The target is the H15 domain of bovine heterochromatin protein 1-binding protein 3. The site is a largely helical surface with a short loop, where charged side chains lie among a few hydrophobic ones. The binder is an antibody Fv.

Target sequence: PRPKMDAILTEAIKACFQKSGASVVAIRKYIIHKYPSLELERRGYLLKQALKRELNRGVIKQVKGKGASGSFVVVQ

Starting antibody: VH: QVQLVQSGAEVKKPGASVKVSCKASGYDFLYSYIHWVRQAPGQGLEWMGRILPISGYIKYAPRLQDRVTMTRDTSTSTVYMELSSLRSEDTAVYYCARLTDWDPGYWGQGTTVTVSS VL: DVVMTQSPLSLPVTLGQPASISCKSSQSLLDSDGGTLLNWFQQRPGQSPRRLIYWVSTRDSGVPDRFSGSGSGTDFTLKISRVEAEDVGVYYCMQTVQDPYTFGQGTRLEIK

All structures and binding effects here are inferred by computation, not measured. Numbering runs sequentially along each chain, without an antibody numbering scheme. Antibody residues are labelled heavy-chain or light-chain, and all others belong to the target.

At the start, heavy-chain CDR3 lies along the target from Leu40 to Gly44, while heavy-chain CDR1 and CDR2 reach Lys29, Ile32, His33, Pro36 and the acidic Glu39 and Glu41. The light chain covers Arg42 through Leu46. This design is the first running best.

The first trial changes heavy-chain tryptophan 102 to proline, and predicted binding is essentially unchanged. The tryptophan rests against Arg28, Ile32, Leu40, Glu41 and Gly44, whereas proline only grazes Gly44. New hydrogen bonds to Glu41 from heavy-chain Ser32 and Thr100 may offset the loss. Tryptophan stays.

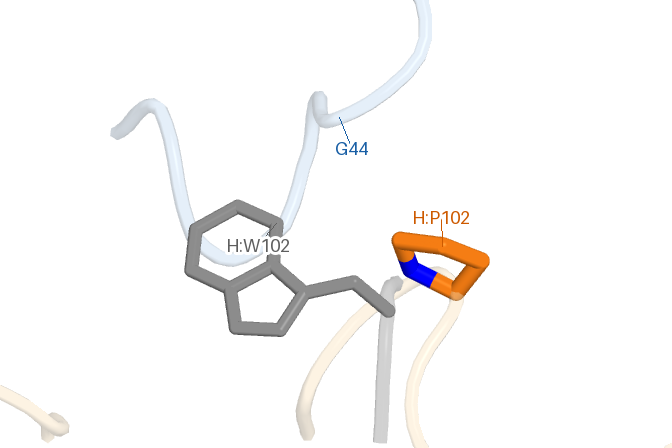
Heavy-chain tryptophan 102 to proline, with the old binder overlaid on the new pose, the old side chain gray, the new one orange and target Gly44 blue. Here and below, any dashes link polar atoms that lie close in one sampled model; the discussion ignores those that don't recur across predictions.

Changing heavy-chain tyrosine 31 to glutamate ranks far lower. The tyrosine ring in CDR1 lies against Lys29 and Ile32, and with glutamate no reliable pose emerges. An acid might seem a good partner for Lys29, but the result suggests that covering the nonpolar parts of these residues matters more.

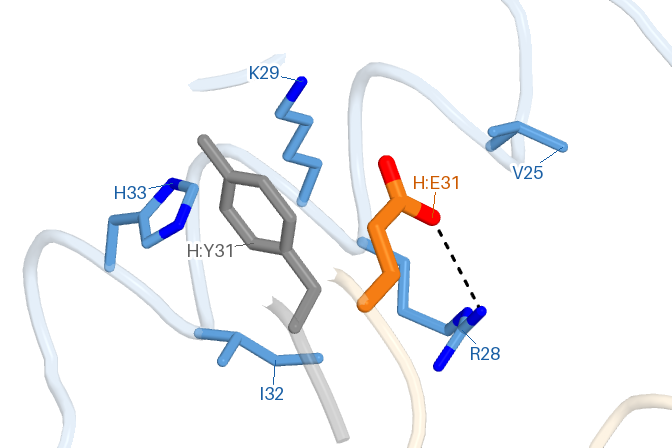
Heavy-chain tyrosine 31 to glutamate, near target Arg28, Lys29, Ile32 and His33.

With heavy-chain tyrosine 31 to glutamine, predicted binding is reduced. The pose is again too uncertain to interpret. Because glutamine is neutral, charge alone is unlikely to explain both results, and the missing ring is the probable common cause. The running best keeps tyrosine.

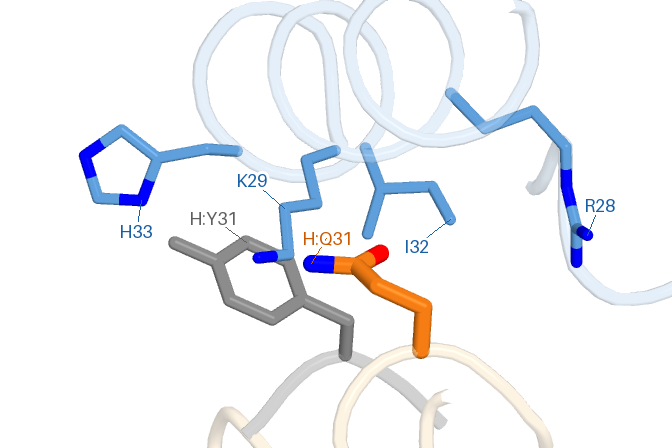
Heavy-chain tyrosine 31 to glutamine, near target Arg28, Lys29, Ile32 and His33.

Heavy-chain tyrosine 57 to valine, in CDR2, ranks about level with the running best and is not kept. Tyrosine leans on Pro36, while the shorter valine finds no lasting partner. The salt bridge from heavy-chain Arg50 to Glu39 disappears, but heavy-chain Asp103 forms one with Arg28, so gains and losses may balance.

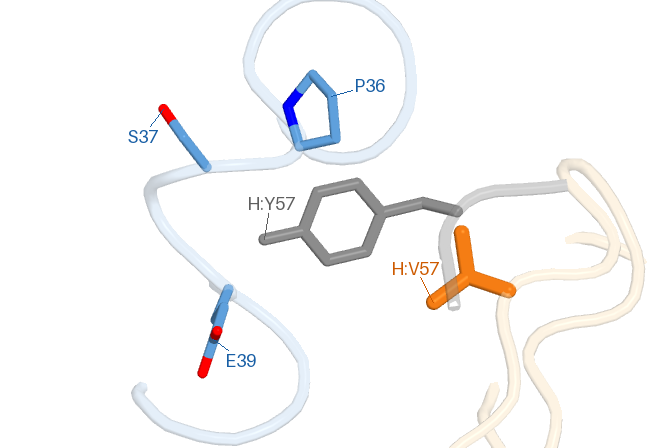
Heavy-chain tyrosine 57 to valine, with target Pro36, Ser37 and Glu39.

In CDR3, light-chain tyrosine 101 to glutamine leaves predicted binding much the same. Tyrosine lies against Arg42 and hydrogen-bonds to it, whereas glutamine scarcely reaches it. Heavy-chain CDR2 also loses packing, while heavy-chain Ser32 and Asp101 gain hydrogen bonds. The interface appears to absorb the replacement by shifting, and the running best stands.

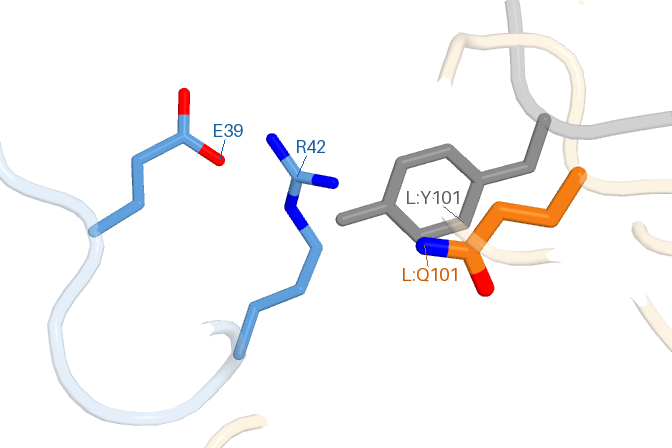
Light-chain tyrosine 101 to glutamine, with target Glu39 and Arg42.

The next trial, heavy-chain leucine 99 to asparagine, makes no clear difference to the ranking. Either side chain at this CDR3 position only brushes Glu41, which may be why a change of polarity matters little despite some rearranged contacts elsewhere. Leucine remains.

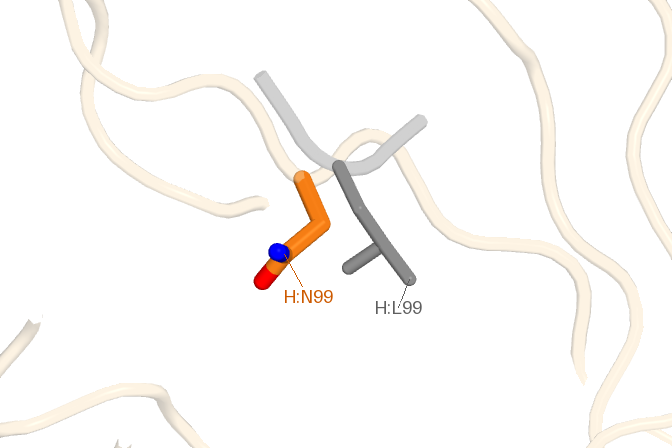
Heavy-chain leucine 99 to asparagine, with no target residue close enough to show.

Light-chain aspartate 31 to tyrosine improves predicted binding and becomes the running best. This CDR1 aspartate has a salt bridge to Arg43 and both touches and hydrogen-bonds to Tyr45. The tyrosine instead lies against Arg43, while light-chain Asp33 takes over the contacts with Tyr45. Since light-chain Asp33 already pairs with Arg43, a ring alongside the arginine may be worth more than another acid.

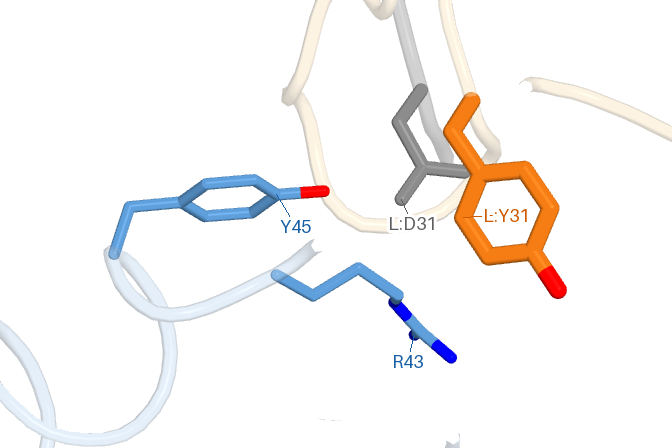
Light-chain aspartate 31 to tyrosine, with target Arg43 and Tyr45.

Predicted binding is about unchanged after light-chain aspartate 99 to tryptophan, which is not carried forward. The CDR3 aspartate sits near the similarly charged Glu39, and removing it ought to ease repulsion. Tryptophan makes only glancing contact there, however, so perhaps the repulsion is mild and the ring finds little to cover.

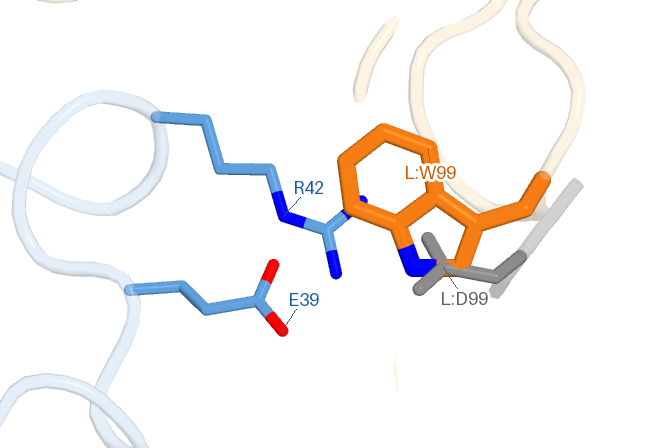
Light-chain aspartate 99 to tryptophan, with target Glu39 and Arg42.

In the same loop, light-chain threonine 96 to tyrosine ranks lower. The backbone hydrogen bond to Arg42 survives, and the ring adds packing against that arginine. Elsewhere, heavy-chain Asp101 loses its backbone bond with Glu41 and heavy-chain Ile54 leaves His33. The added bulk may displace the heavy chain at a cost that the new contacts do not repay.

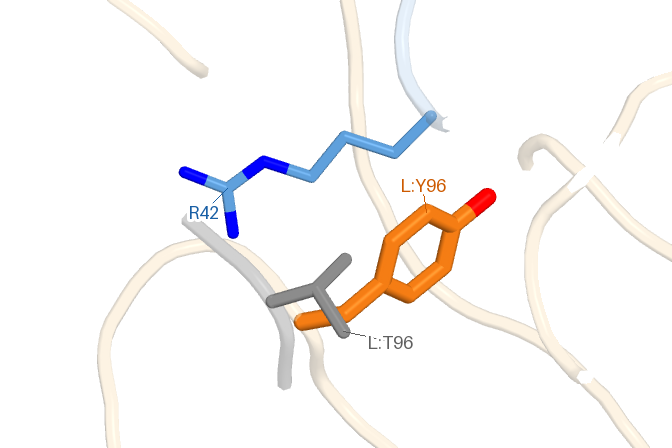
Light-chain threonine 96 to tyrosine, beside target Arg42.

Heavy-chain aspartate 101 to methionine reduces predicted binding. The aspartate holds CDR3 to the target's main chain, with a backbone-to-backbone hydrogen bond at Glu41 and further bonds at Arg43 and Gly44. Methionine retains only contact with Arg42. A long nonpolar side chain seems poorly suited to a spot lined with backbone polar groups.

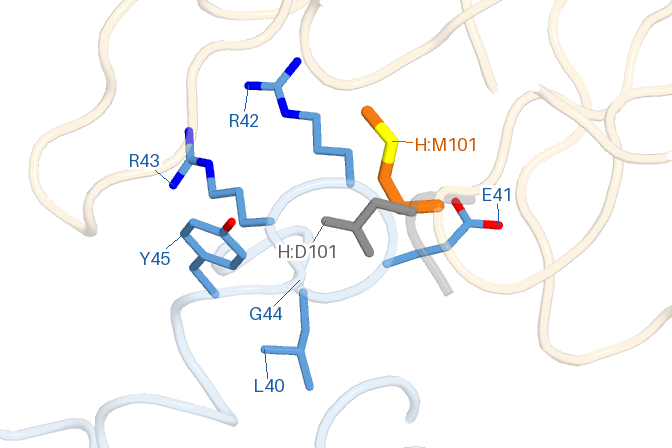
Heavy-chain aspartate 101 to methionine, with target Leu40 through Tyr45.

Heavy-chain tyrosine 33 to arginine, in CDR1, ranks higher and joins the running best. Both residues hydrogen-bond to the backbone of Pro36, touch Glu41 and bond to it through their own backbone. Arginine adds a salt bridge to Glu41 and contact with Glu39, so a positive charge facing these acids plausibly helps in this design.

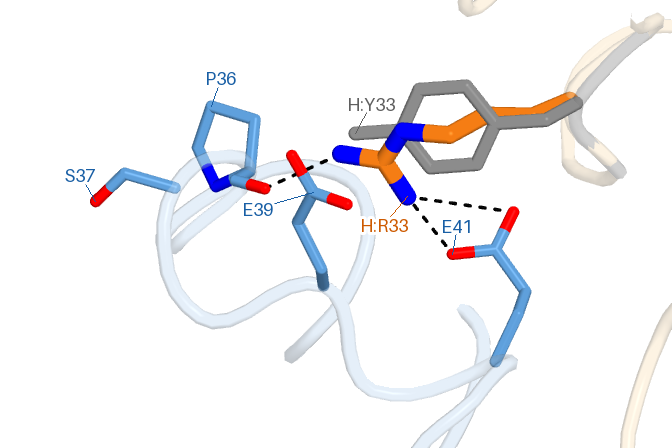
Heavy-chain tyrosine 33 to arginine, with target Pro36, Ser37, Glu39 and Glu41.

With heavy-chain aspartate 101 to threonine, predicted binding is improved, and the replacement is carried forward. Threonine preserves the backbone pairing with Glu41 and the bond to Gly44, while trading the bond to the backbone of Arg43 for another to that of Glu41. Methionine also removes the charge yet ranks lower, so the advantage probably lies in a compact side chain that can still hydrogen-bond.

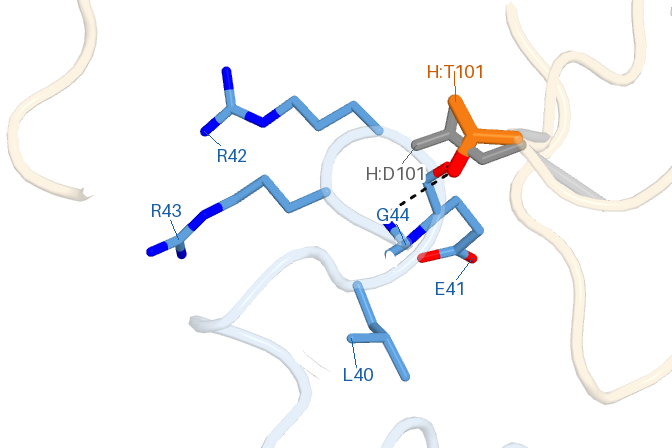
Heavy-chain aspartate 101 to threonine, with target Leu40 through Gly44.

Light-chain tyrosine 31 to arginine ranks slightly lower. In the running best, the tyrosine hydrogen-bonds to Arg42 and rests on Arg43. The replacement puts a positive charge close to both, and repulsion is a likely cause of the small decline. Tyrosine is retained.

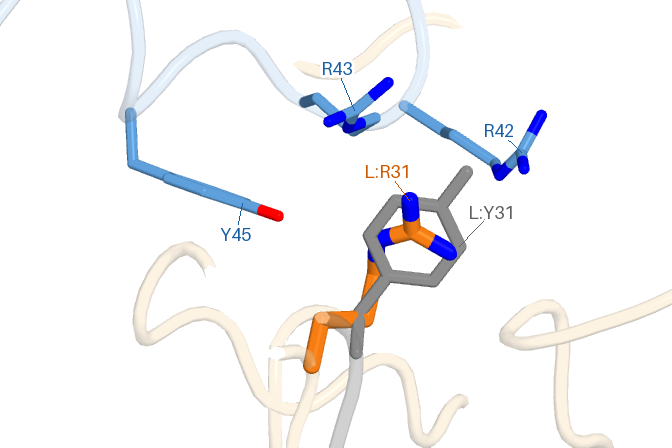
Light-chain tyrosine 31 to arginine, with target Arg42, Arg43 and Tyr45.

Returning heavy-chain arginine 33 to tyrosine leaves predicted binding about unchanged. The salt bridge to Glu41 goes, but the backbone hydrogen bond remains and heavy-chain His35 gains a bond to the same glutamate. Arginine stays, although its earlier advantage is not evident now that heavy-chain Thr101 is present. Its value may depend on its neighbours.

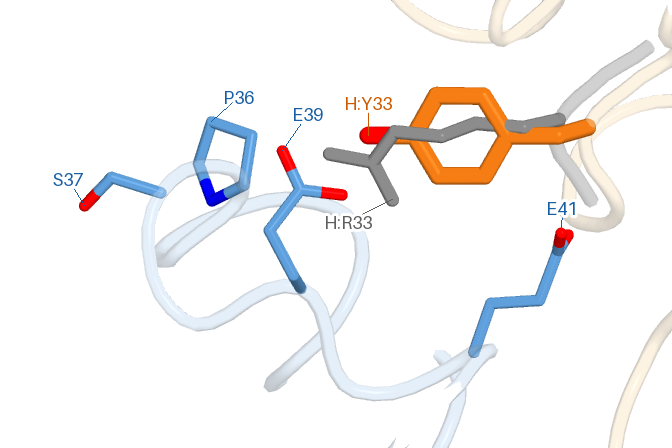
Heavy-chain arginine 33 to tyrosine, with target Pro36, Ser37, Glu39 and Glu41.

Light-chain tryptophan 55 to methionine, in CDR2, ranks roughly equal and is not adopted. Tryptophan spans Arg43, Gly44 and Tyr45 and hydrogen-bonds to the backbone of Arg42, whereas methionine touches only Tyr45. The contacts do not explain why so much can be given up so cheaply.

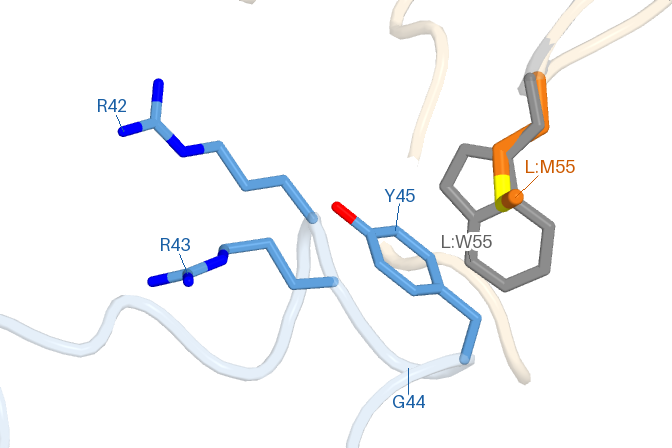
Light-chain tryptophan 55 to methionine, with target Arg42 through Tyr45.

After heavy-chain arginine 33 to serine, predicted binding holds about steady, so arginine remains. Serine loses the contacts with Pro36 and Glu39, but keeps the backbone bond to Glu41 and offers a hydroxyl hydrogen bond in place of the salt bridge. That backbone bond is shared by tyrosine, arginine and serine, which may account for the tolerance here.

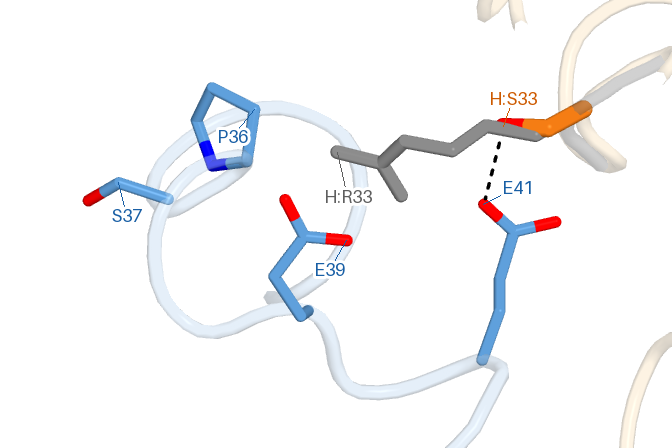
Heavy-chain arginine 33 to serine, with target Pro36, Ser37, Glu39 and Glu41.

Changing light-chain aspartate 33 to glutamine reduces predicted binding. The aspartate forms a salt bridge with Arg43, hydrogen-bonds to Tyr45 and sits against Tyr45 and Leu46. Glutamine keeps only the Leu46 contact. New hydrogen bonds from light-chain Ser32 apparently fail to compensate, suggesting that this basic patch favors a negative charge here.

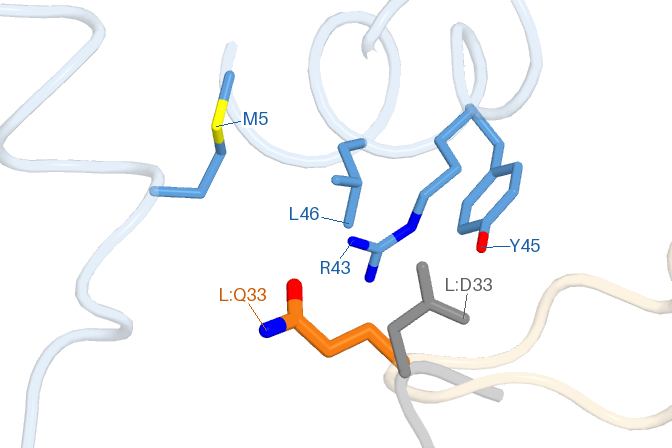
Light-chain aspartate 33 to glutamine, with target Met5, Arg43, Tyr45 and Leu46.

Heavy-chain tryptophan 102 to phenylalanine ranks lower than the running best. The smaller ring still meets Arg28, Leu40, Glu41 and Gly44 but no longer reaches Ile32. That shorter reach may contribute, though it cannot be the whole explanation, since proline loses more contact in the starting design without a clear penalty.

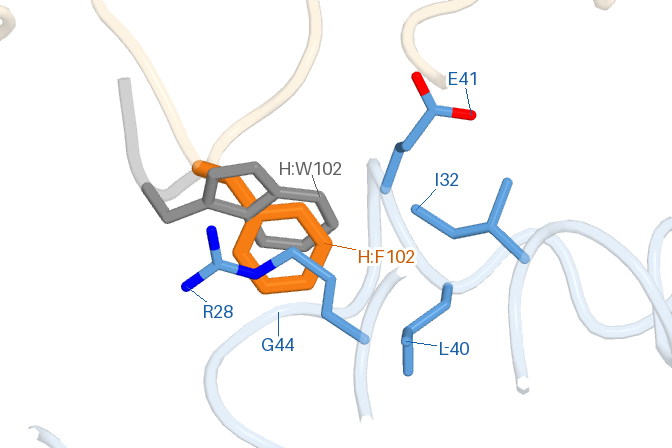
Heavy-chain tryptophan 102 to phenylalanine, with target Arg28, Ile32, Leu40, Glu41 and Gly44.

With heavy-chain tryptophan 102 to aspartate, predicted binding is reduced. A salt bridge to Arg28 takes the place of the ring's broad packing, and heavy-chain Thr101 loses its bond to Gly44. In this design, covering the patch seems worth more than pairing with its charge. Proline may escape that cost through the compensating hydrogen bonds that form in its different background.

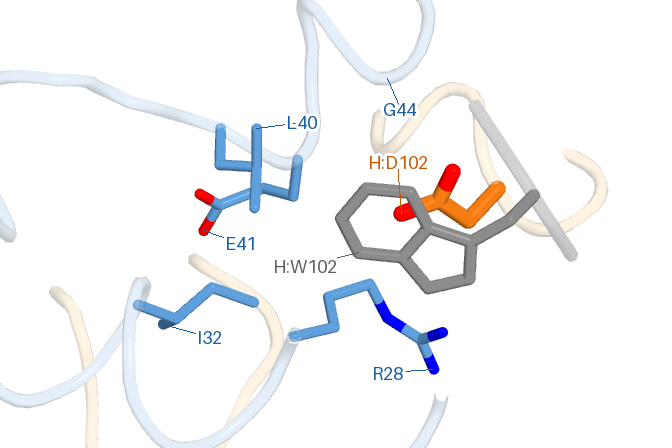
Heavy-chain tryptophan 102 to aspartate, with target Arg28, Ile32, Leu40, Glu41 and Gly44.

The overall best design combines light-chain aspartate 31 to tyrosine, heavy-chain tyrosine 33 to arginine and heavy-chain aspartate 101 to threonine. It ranks far higher than the start, and its interface is predicted with confidence.

Final antibody: VH: QVQLVQSGAEVKKPGASVKVSCKASGYDFLYSRIHWVRQAPGQGLEWMGRILPISGYIKYAPRLQDRVTMTRDTSTSTVYMELSSLRSEDTAVYYCARLTTWDPGYWGQGTTVTVSS VL: DVVMTQSPLSLPVTLGQPASISCKSSQSLLYSDGGTLLNWFQQRPGQSPRRLIYWVSTRDSGVPDRFSGSGSGTDFTLKISRVEAEDVGVYYCMQTVQDPYTFGQGTRLEIK

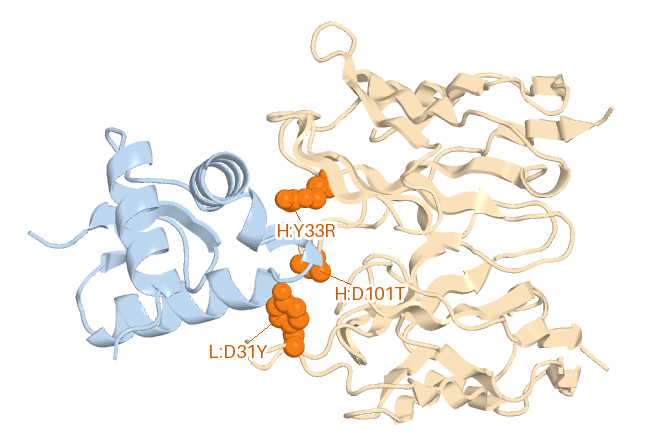
The whole final complex, with the target pale blue, the antibody pale orange and the side chains that differ from the start as orange spheres.

The predictions favor a binder that grips the target from Glu41 to Tyr45 and covers the neighbouring helix. At the centre, they favor a small hydrogen-bonding residue, heavy-chain Thr101, against the target's backbone, with the broad ring of heavy-chain Trp102 over Arg28, Ile32 and Leu40. Heavy-chain Tyr31 is preferred beside Lys29. Around Arg43, the favored pairing is a ring and an acid, light-chain Tyr31 and Asp33. Heavy-chain Arg33 complements Glu41, although tyrosine or serine ranks similarly once heavy-chain Thr101 is in place.

The predictions disfavor glutamate or glutamine at heavy-chain position 31, methionine at heavy-chain 101, and phenylalanine or aspartate at heavy-chain 102. They also argue against a bulky ring at light-chain 96, loss of the acid at light-chain 33 and, more mildly, a positive charge at light-chain 31. Heavy-chain positions 57 and 99 and light-chain positions 55, 99 and 101 each tolerate the replacement tried there, with no clear gain in predicted binding.